The site on TraK, a conjugal transfer protein from Pseudomonas, posed a problem of mixed chemistry. Its helices and loops placed glutamates, lysines and arginines close to nonpolar side chains, so a binder had to accommodate both charges and hydrocarbon on one surface.

Target: MKTLSLRIAERVIKNEDPRSALAHRAVVVIHKKEIQEAIQRGYSLLSIWTTLREEGMVNFGYQAFSRHTRAIVKPLLDDTELNNKRCSSEHK

Starting antibody Fv: VH: QVQLVQSGAEVKKPGASVKVSCKASGYTFTVFDMHWVRQAPGQGLEWMGRILTDDGSTKYAPRLQDRVTMTRDTSTSTVYMELSSLRSEDTAVYYCARQDHRGLDYWGQGTTVTVSS VL: DVVMTQSPLSLPVTLGQPASISCKSSQSLLKLSGYTQLNWFQQRPGQSPRRLIYWASDRDSGVPDRFSGSGSGTDFTLKISRVEAEDVGVYYCMQTLGQRLTFGQGTRLEIK

A model of the two together, with the target as the first chain:
């Protein structure tokens, strides 16, 4: 069974206005794992958005995409911050 | 309700060009991208290309890249496909099809283009 | 390009009996997200294609539940549990993995 967040996202995409922030967030949730993998590989959010837009997977602007992506992949950003803290500890 | 209404049938001679229109209604035109797919008599479906309706960016099938041009007019919610240097093997029904996040959800009624000498 | 191969190309079926159509892709259609990038279409005689299935197994709105899709990776199946007269037509699979879409050759379903 898909996770609750994926089930919610699929319902939102089916039923909501695709221009709404709710629908935009749902699209990002659908693609979350691929976005996370690309970030881990060092690709910029602009490159990720451009590729998904050209593939027809995202049909809204970069600023909305970036905002929702940052909110959803915050745990990955937190992992990066943890690694920076380890580096700081090594200087002591 | 979503509708894609295409222009009428065309008869062309080899070497001519054809421009087929597809008028969208019942939804926000720039939120969904448009594809063109053709079908020769008794044959399968062949993808020709797509246009991003918000900025007009295109991607074409390599076989047709030198001869096909896709445009759109957001003020009339219409996409166009123009195929130049027509040959007899371009005789087909030409479809526009809308892309949602899952694939091609709505198709136009088709436009028959006949290329005869 | 991703090559889509359907079998059989011609499928005669007795009314009320099941039908099964195979589609194979030259590469996996499963995205890391867990969504499989495959559509099935029905084209009745003289009509435009109609989407039946998306994401390999999800029925589109208004599609009868006698139609079902299954498979993942590279091997996919469309099943009709009991064929009705209105099911006559050609069935196509299509991949949506990349920027360029490709179709299977089509399977013509006919009533014996």
């Amino acid at each position: 069974m898909k996770t609750l967040s994926l089930r919610i996202a699929e319902r939102v995409i089916k039923n909501e206005d695709p221009r709404s922030a709710l629908a935009h967030r749902a699209v990002v949730v659908i693609h979350k794992k691929e976005i996370q993998e690309a970030i881990q590989r060092g690709y910029s959010l602009l490159s990720i958005w451009t590729t998904l837009r050209e593939e027809g997977m995202v049909n809204f602007g970069y600023q909305a995409f970036s905002r929702h992506t940052r909110a959803i992949v915050k745990p990955l950003l937190d992992d990066t911050e943890l690694n920076n803290k380890r580096c700081s500890s090594e200087h002591k | 309700q979503v509708q894609l209404v295409q222009s009428g049938a065309e008869v062309k001679k080899p070497g001519a060009s054809v421009k087929v229109s597809c008028k969208a209604s019942g939804y926000t035109f720039t939120v969904f991208d448009m594809h063109w797919v053709r079908q020769a008599p008794g044959q399968g479906l062949e993808w020709m290309g797509r246009i991003l309706t918000d900025d007009g960016s295109t991607k074409y099938a390599p076989r047709l890249q030198d001869r096909v041009t896709m445009t759109r007019d957001t003020s009339t919610s219409t996409v166009y496909m123009e195929l130049s240097s027509l040959r007899s093997e371009d005789t087909a029904v030409y479809y526009c099809a809308r892309q949602d996040h899952r694939g091609l959800d709505y198709w136009g009624q088709g436009t028959t283009v006949t290329v005869s000498s | 390009d991703v090559v889509m191969t359907q079998s059989p190309l011609s499928l005669p079926v007795t009314l009320g009996q099941p039908a099964s159509i195979s589609c194979k892709s030259s590469q996996s259609l499963l995205k890391l997200s867990g969504y499989t990038q495959l559509n099935w279409f029905q084209q009745r005689p003289g009509q435009s294609p109609r989407r039946l299935i998306y994401w390999a197994s999800d029925r589109d709105s208004g599609v009868p539940d006698r139609f079902s899709g299954s498979g993942s990776g590279t091997d996919f199946t469309l099943k009709i549990s009991r064929v009705e007269a209105e099911d006559v037509g050609v069935y196509y699979c299509m991949q949506t993995l990349g920027q360029r879409l490709t179709f299977g050759q089509g399977t013509r379903l006919e009533i014996k």

All structures, and every gain or loss of binding, were computed rather than measured. The prefixes H: and L: mark the antibody's heavy and light chains, and unprefixed residues belong to TraK. Numbering is sequential along each chain. Each trial was compared with the working design, the best up to that point.

## Trial 1: L:Tyr35Lys

In CDR-L1, L:Tyr35 lay against Leu6, Glu10 and Ile30 and hydrogen-bonded to Glu10. In the L:Tyr35Lys variant, predicted recognition of the target was far poorer. No reliable binding geometry emerged, but a charge complementary to Glu10 apparently could not replace the phenolic ring.

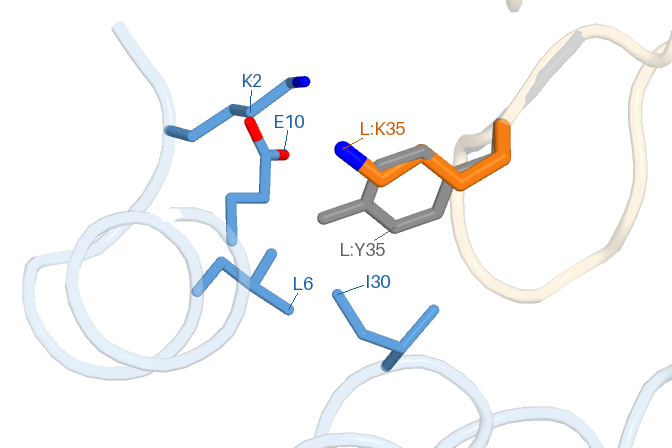
L:Tyr35Lys is overlaid on the working design's pose, with the old side chain gray, the new one orange, and target residues Lys2, Leu6, Glu10 and Ile30 blue. Dashes in these pictures mark polar contacts in a single prediction; the text counts only contacts that most of the models share.

## Trial 2: L:Lys31Tyr

L:Lys31 rested on Glu34 and formed salt bridges with Glu34 and Glu55. The L:Lys31Tyr change seemed to hurt modelled binding badly. The new contacts were uncertain, although a neutral ring would forfeit the ion pairing with this acidic patch.

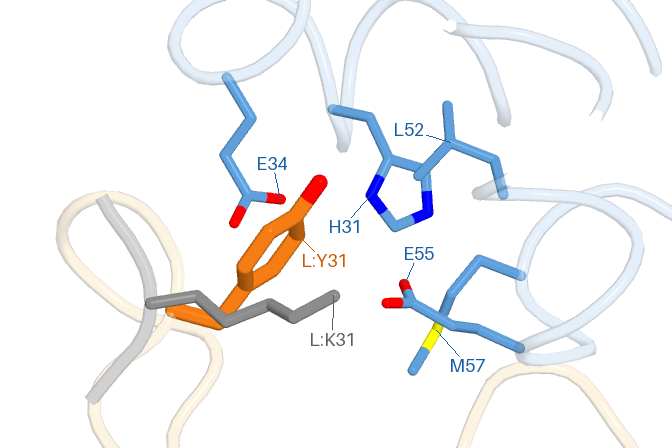
L:Lys31Tyr is overlaid on the earlier pose near Glu34 and Glu55.

## Trial 3: H:Leu52Glu

H:Leu52, in CDR-H2, lay against Arg53. All told, the H:Leu52Glu variant was predicted to bind much more weakly. It could not be placed reliably. Arg53 was already paired with H:Asp33 and H:Asp54, so another carboxylate may have crowded like charges while removing a nonpolar contact.

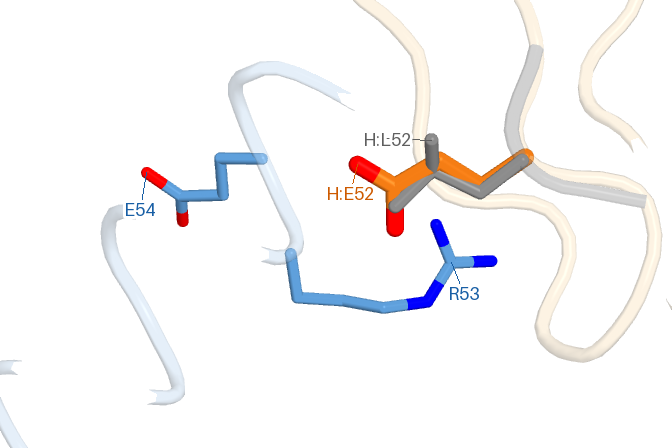
H:Leu52Glu is overlaid on the earlier pose near Arg53 and Glu54.

## Trial 4: L:Leu32Lys

L:Leu32 touched Lys33, Glu34 and Glu37. With L:Leu32Lys, the modelled complex seemed far more loosely bound, and its arrangement was unresolved. Leucine probably suited the hydrocarbon stems of these charged residues better than lysine, which also risked repulsion from Lys33.

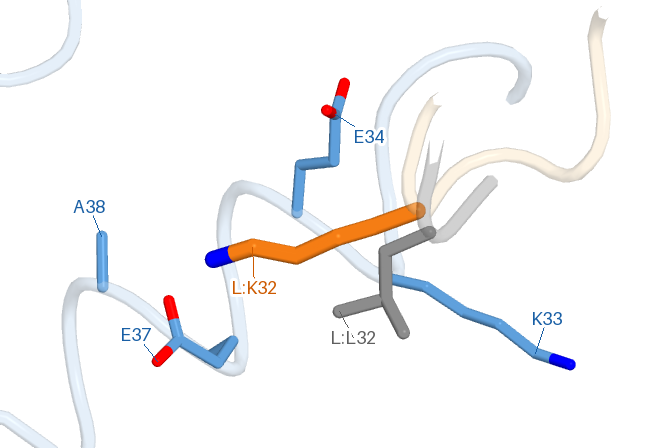
L:Leu32Lys is overlaid on the earlier pose near Lys33, Glu34 and Glu37.

## Trial 5: L:Lys31Ser

Serine replaced the lysine that bridged Glu34 and Glu55. In the L:Lys31Ser variant, computed recognition was much poorer, with no dependable structure. A small polar residue had now fared like a large aromatic one, suggesting a need for positive charge on a long side chain.

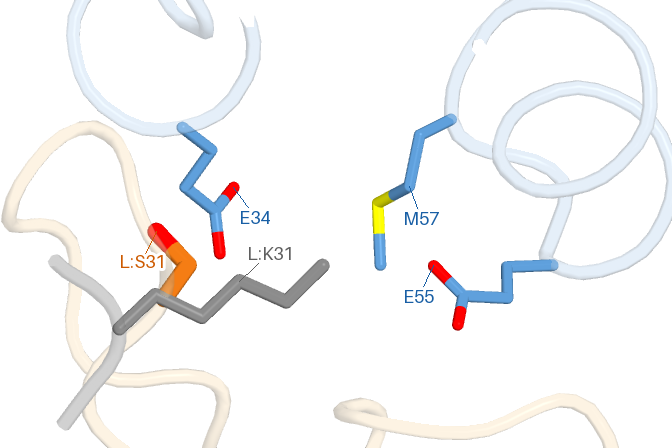
L:Lys31Ser is superimposed on the earlier pose beside Glu34, Glu55 and Met57.

## Trial 6: L:Tyr35Asn

Asparagine replaced the ring that covered Leu6, Glu10 and Ile30. The L:Tyr35Asn change was predicted to hurt severely, and its contacts could not be assigned. Although an amide can donate hydrogen bonds, this one probably lacked the reach and surface of tyrosine.

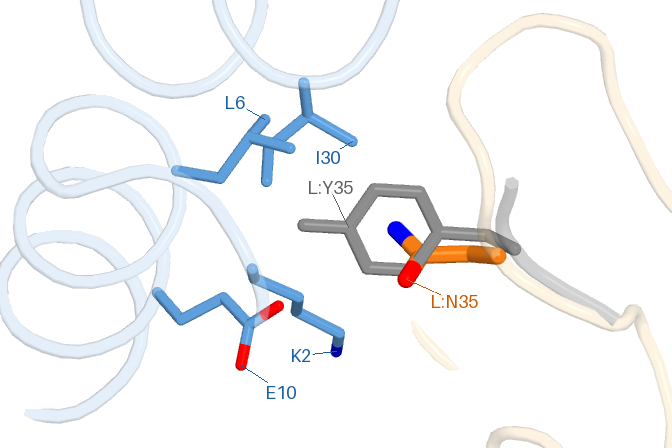
L:Tyr35Asn is superimposed on the earlier pose beside Leu6, Glu10 and Ile30.

## Trial 7: L:Leu32His

Histidine took the place of the leucine lying along Lys33, Glu34 and Glu37. Overall, the L:Leu32His variant was expected to bind far more weakly. Its orientation remained uncertain, but a flat, polar imidazole may have fitted this surface less well than a branched hydrocarbon.

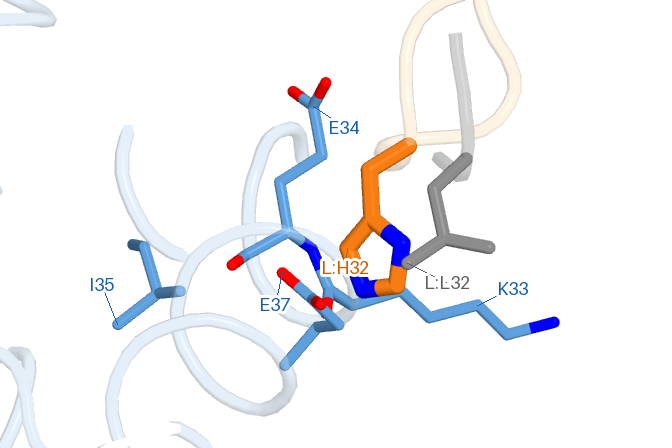
L:Leu32His is superimposed on the earlier pose beside Lys33, Glu34 and Glu37.

## Trial 8: L:Tyr35Arg

Arginine replaced the tyrosine hydrogen-bonded to Glu10. With L:Tyr35Arg, the computed complex seemed much looser and had no well-defined geometry. Together with lysine and asparagine, this suggested that polar groups alone were insufficient and that aromatic packing beside Glu10 and Ile30 mattered.

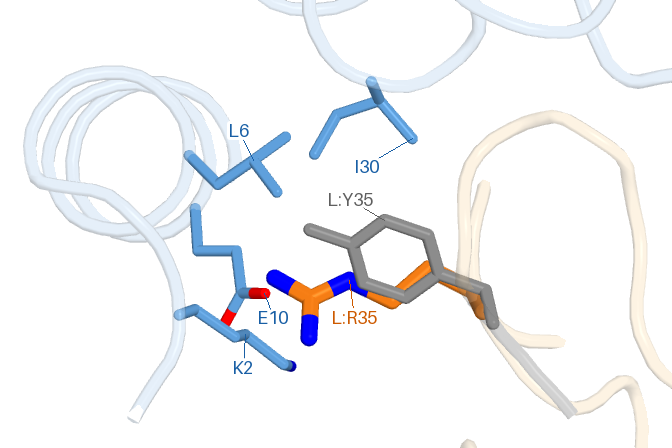
L:Tyr35Arg is superimposed on the earlier pose beside Leu6, Glu10 and Ile30.

## Trial 9: L:Ser33Lys

L:Ser33 only grazed Ile30, Lys33 and Glu34. In the L:Ser33Lys variant, predicted recognition was far poorer, and no trustworthy placement emerged. The serine's slight contacts did not explain the loss, though there may have been little room for a long side chain.

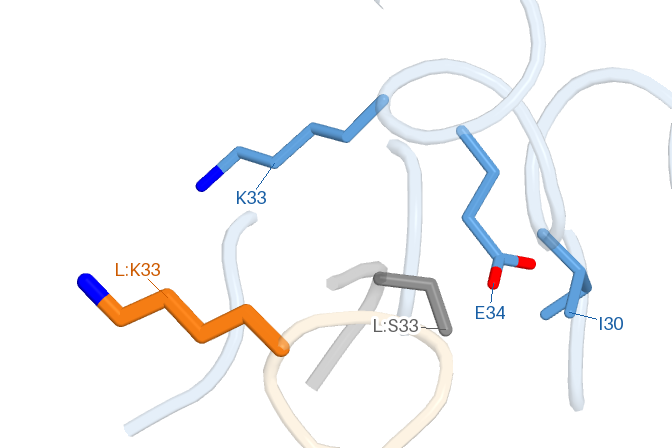
L:Ser33Lys is overlaid on the earlier pose near Ile30, Lys33 and Glu34.

## Trial 10: H:His101Ala

In CDR-H3, H:His101 contacted Ile13 and Val27 and hydrogen-bonded to the Met57 backbone. The H:His101Ala change seemed to hurt computed binding greatly. The resulting interface was uncertain, but a methyl group was probably too small to cover this nonpolar patch.

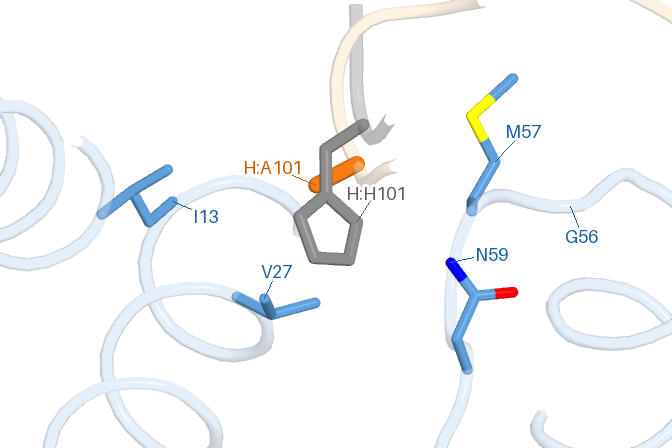
H:His101Ala is shown with Ile13, Val27 and Met57.

## Trial 11: H:Val31His

H:Val31, in CDR-H1, sat against Pro18 and Arg19 and made a backbone hydrogen bond to Asn59. All told, the H:Val31His variant was predicted to bind much more weakly. No clear binding mode remained, perhaps because the larger, polar ring fitted poorly against the target loop.

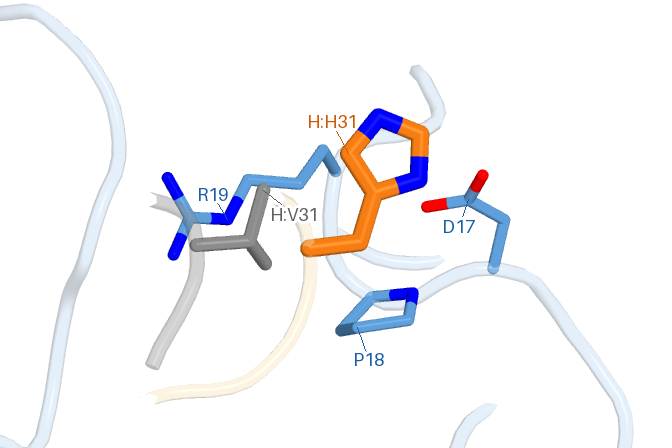
H:Val31His is shown with Asp17, Pro18 and Arg19.

## Trial 12: H:His101Leu

Leucine replaced the histidine that met Ile13, Val27 and the Met57 backbone. With H:His101Leu, the modelled complex seemed more tightly bound, and this variant succeeded the starting sequence as the working design.

H:Leu101 lay against Ile13 and Met57. The histidine's hydrogen bond was gone, as was the salt bridge between L:Lys31 and Glu34. Better nonpolar packing plausibly outweighed these losses. Read alongside alanine, the result suggested that filling this space mattered more than making a hydrogen bond there.

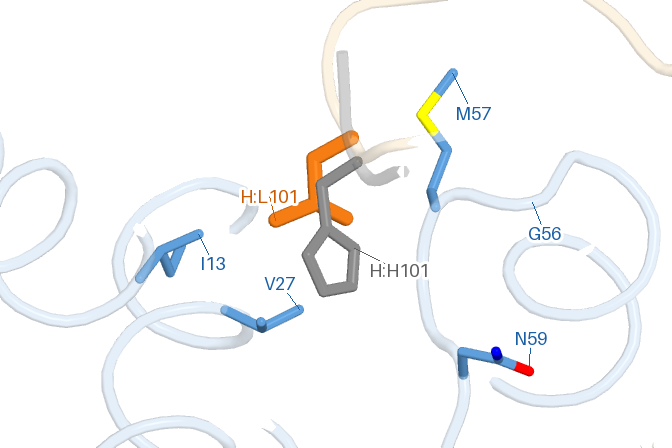
H:His101Leu is shown with Ile13, Val27 and Met57.

## Trial 13: H:Val31Gln

Glutamine replaced the valine beside Pro18, Arg19 and Asn59. In the H:Val31Gln variant, predicted recognition was much poorer, and the contacts could not be established. Like histidine, glutamine is longer and more polar than valine, so this position appeared to prefer a compact hydrocarbon.

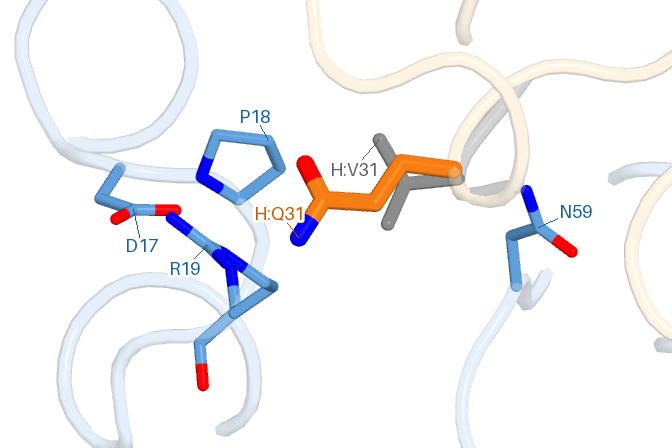
H:Val31Gln is overlaid on the earlier pose near Pro18, Arg19 and Asn59.

## Trial 14: L:Gln37Tyr

L:Gln37, in CDR-L1, made only glancing contact with Met57. The L:Gln37Tyr change seemed to help modelled binding and was carried forward with H:His101Leu.

The tyrosine settled against Met57, and H:Leu101 gained contact with Asn59. Aromatic rings associate favorably with the polarizable thioether of methionine, which may explain the benefit.

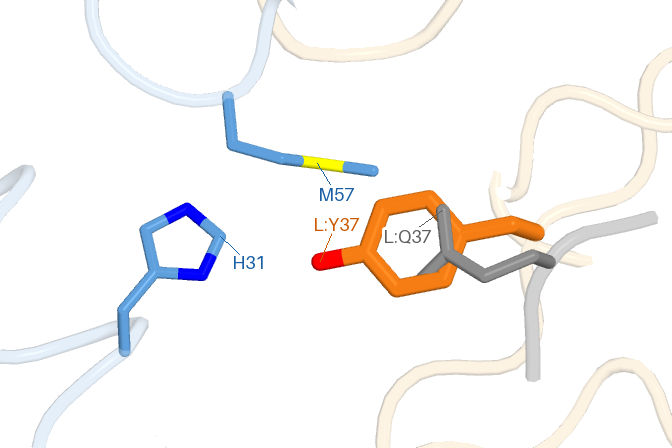
L:Gln37Tyr is shown with His31 and Met57.

## Trial 15: H:Phe32Trp

H:Phe32, in CDR-H1, rested on Pro18. Overall, the H:Phe32Trp variant was predicted to bind more strongly, and it became the working design.

Tryptophan kept the contact with Pro18 and also reached Asn59. The larger indole probably extended the covered surface while preserving a favorable pairing of aromatic ring and proline.

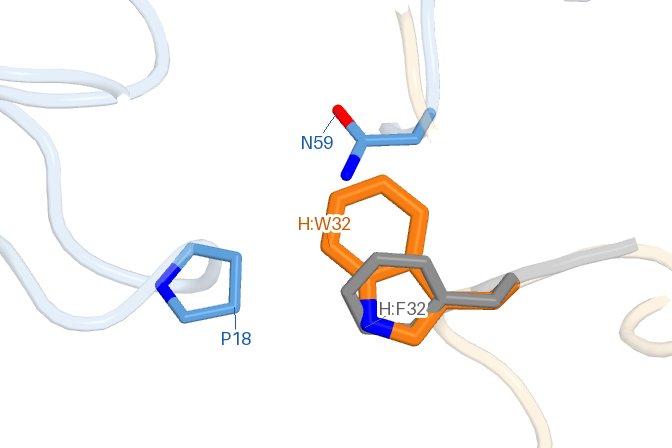
H:Phe32Trp is shown with Pro18 and Asn59.

## Trial 16: L:Leu32His

In the working design, L:Leu32 now touched Glu34 and Glu37 and made a backbone hydrogen bond to Glu34. With L:Leu32His, the computed complex seemed more loosely bound, though the penalty was milder than in trial 7.

Histidine kept the hydrogen bond and lay against Lys33 and Glu37, while L:Tyr35 regained contact with Leu6. Poorer packing against Glu34 may have accounted for the loss, and leucine was retained.

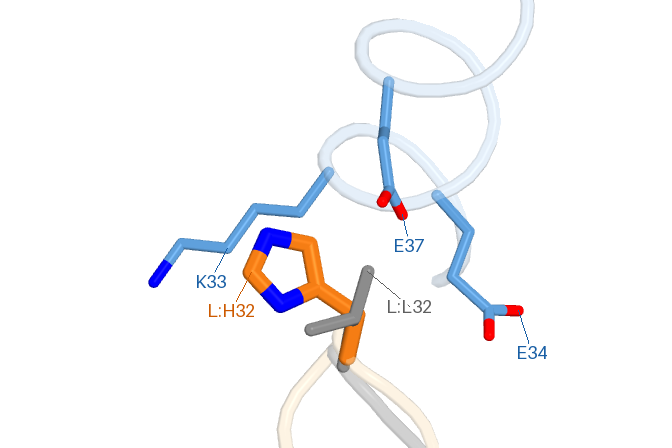
L:Leu32His is shown with Lys33, Glu34 and Glu37.

## Trial 17: H:Leu101Ala

H:Leu101 by now nestled against Ile13, Val58 and Asn59. In the H:Leu101Ala variant, predicted recognition was far poorer, so leucine stayed.

Alanine merely brushed Gly56 and Met57. Elsewhere, H:Trp32 lost contact with Asn59, L:Tyr35 lost contact with Lys2, and L:Leu32 lost its hydrogen bond to Glu34. A new hydrogen bond from H:Thr28 to Arg19 apparently did not compensate. Bulk at this position probably helped seat both antibody chains.

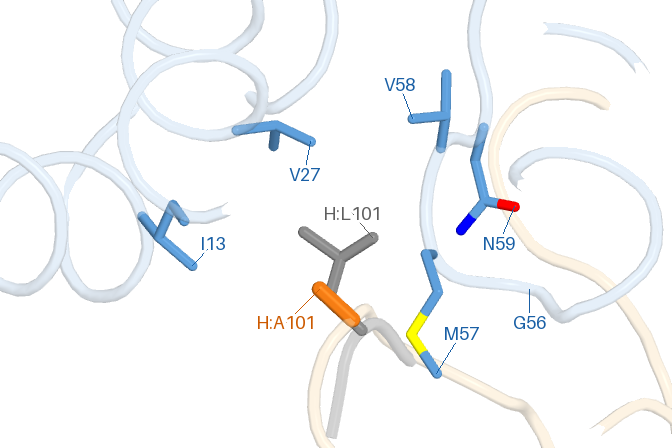
H:Leu101Ala is shown with Ile13, Gly56, Met57, Val58 and Asn59.

## The design and its site

The best design combined H:His101Leu + L:Gln37Tyr + H:Phe32Trp. It was predicted to bind far better than the start, with a confidently modelled interface.

Final sequence: VH: QVQLVQSGAEVKKPGASVKVSCKASGYTFTVWDMHWVRQAPGQGLEWMGRILTDDGSTKYAPRLQDRVTMTRDTSTSTVYMELSSLRSEDTAVYYCARQDLRGLDYWGQGTTVTVSS VL: DVVMTQSPLSLPVTLGQPASISCKSSQSLLKLSGYTYLNWFQQRPGQSPRRLIYWASDRDSGVPDRFSGSGSGTDFTLKISRVEAEDVGVYYCMQTLGQRLTFGQGTRLEIK

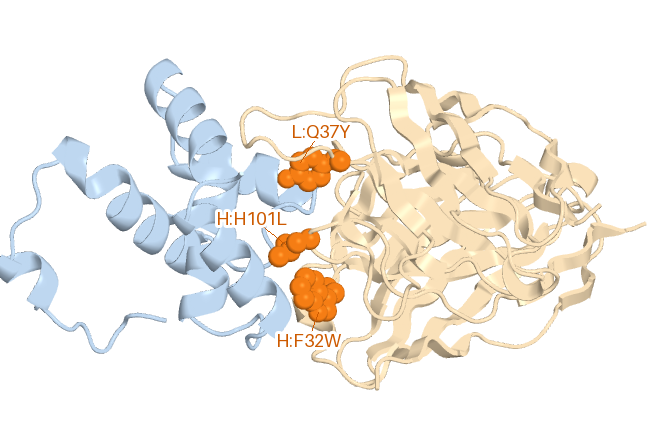
The whole final complex is shown with TraK pale blue, the binder pale orange, and the side chains that differ from the start as orange spheres.

The predictions favored substantial hydrophobic side chains around the target loop from Met57 to Asn59: aliphatic H:Leu101, which also reached Ile13, aromatic L:Tyr37 against Met57, and H:Trp32 spanning Pro18 and Asn59. Beside Pro18 and Arg19, they preferred compact H:Val31. Along the helices, they favored the phenolic ring of L:Tyr35 at Glu10 and Ile30, the positive charge of L:Lys31 near Glu55, and nonpolar L:Leu32 against Glu34 and Glu37. At Arg53 they favored nonpolar H:Leu52, alongside salt bridges from H:Asp33 and H:Asp54 that were never varied.

They disfavored shrinking H:Leu101 to alanine, neutralizing L:Lys31, putting lysine in place of L:Ser33, and exchanging the aliphatic or aromatic contacts for polar or charged ones. Even where an opposite charge lay nearby on TraK, every added charge weakened predicted binding.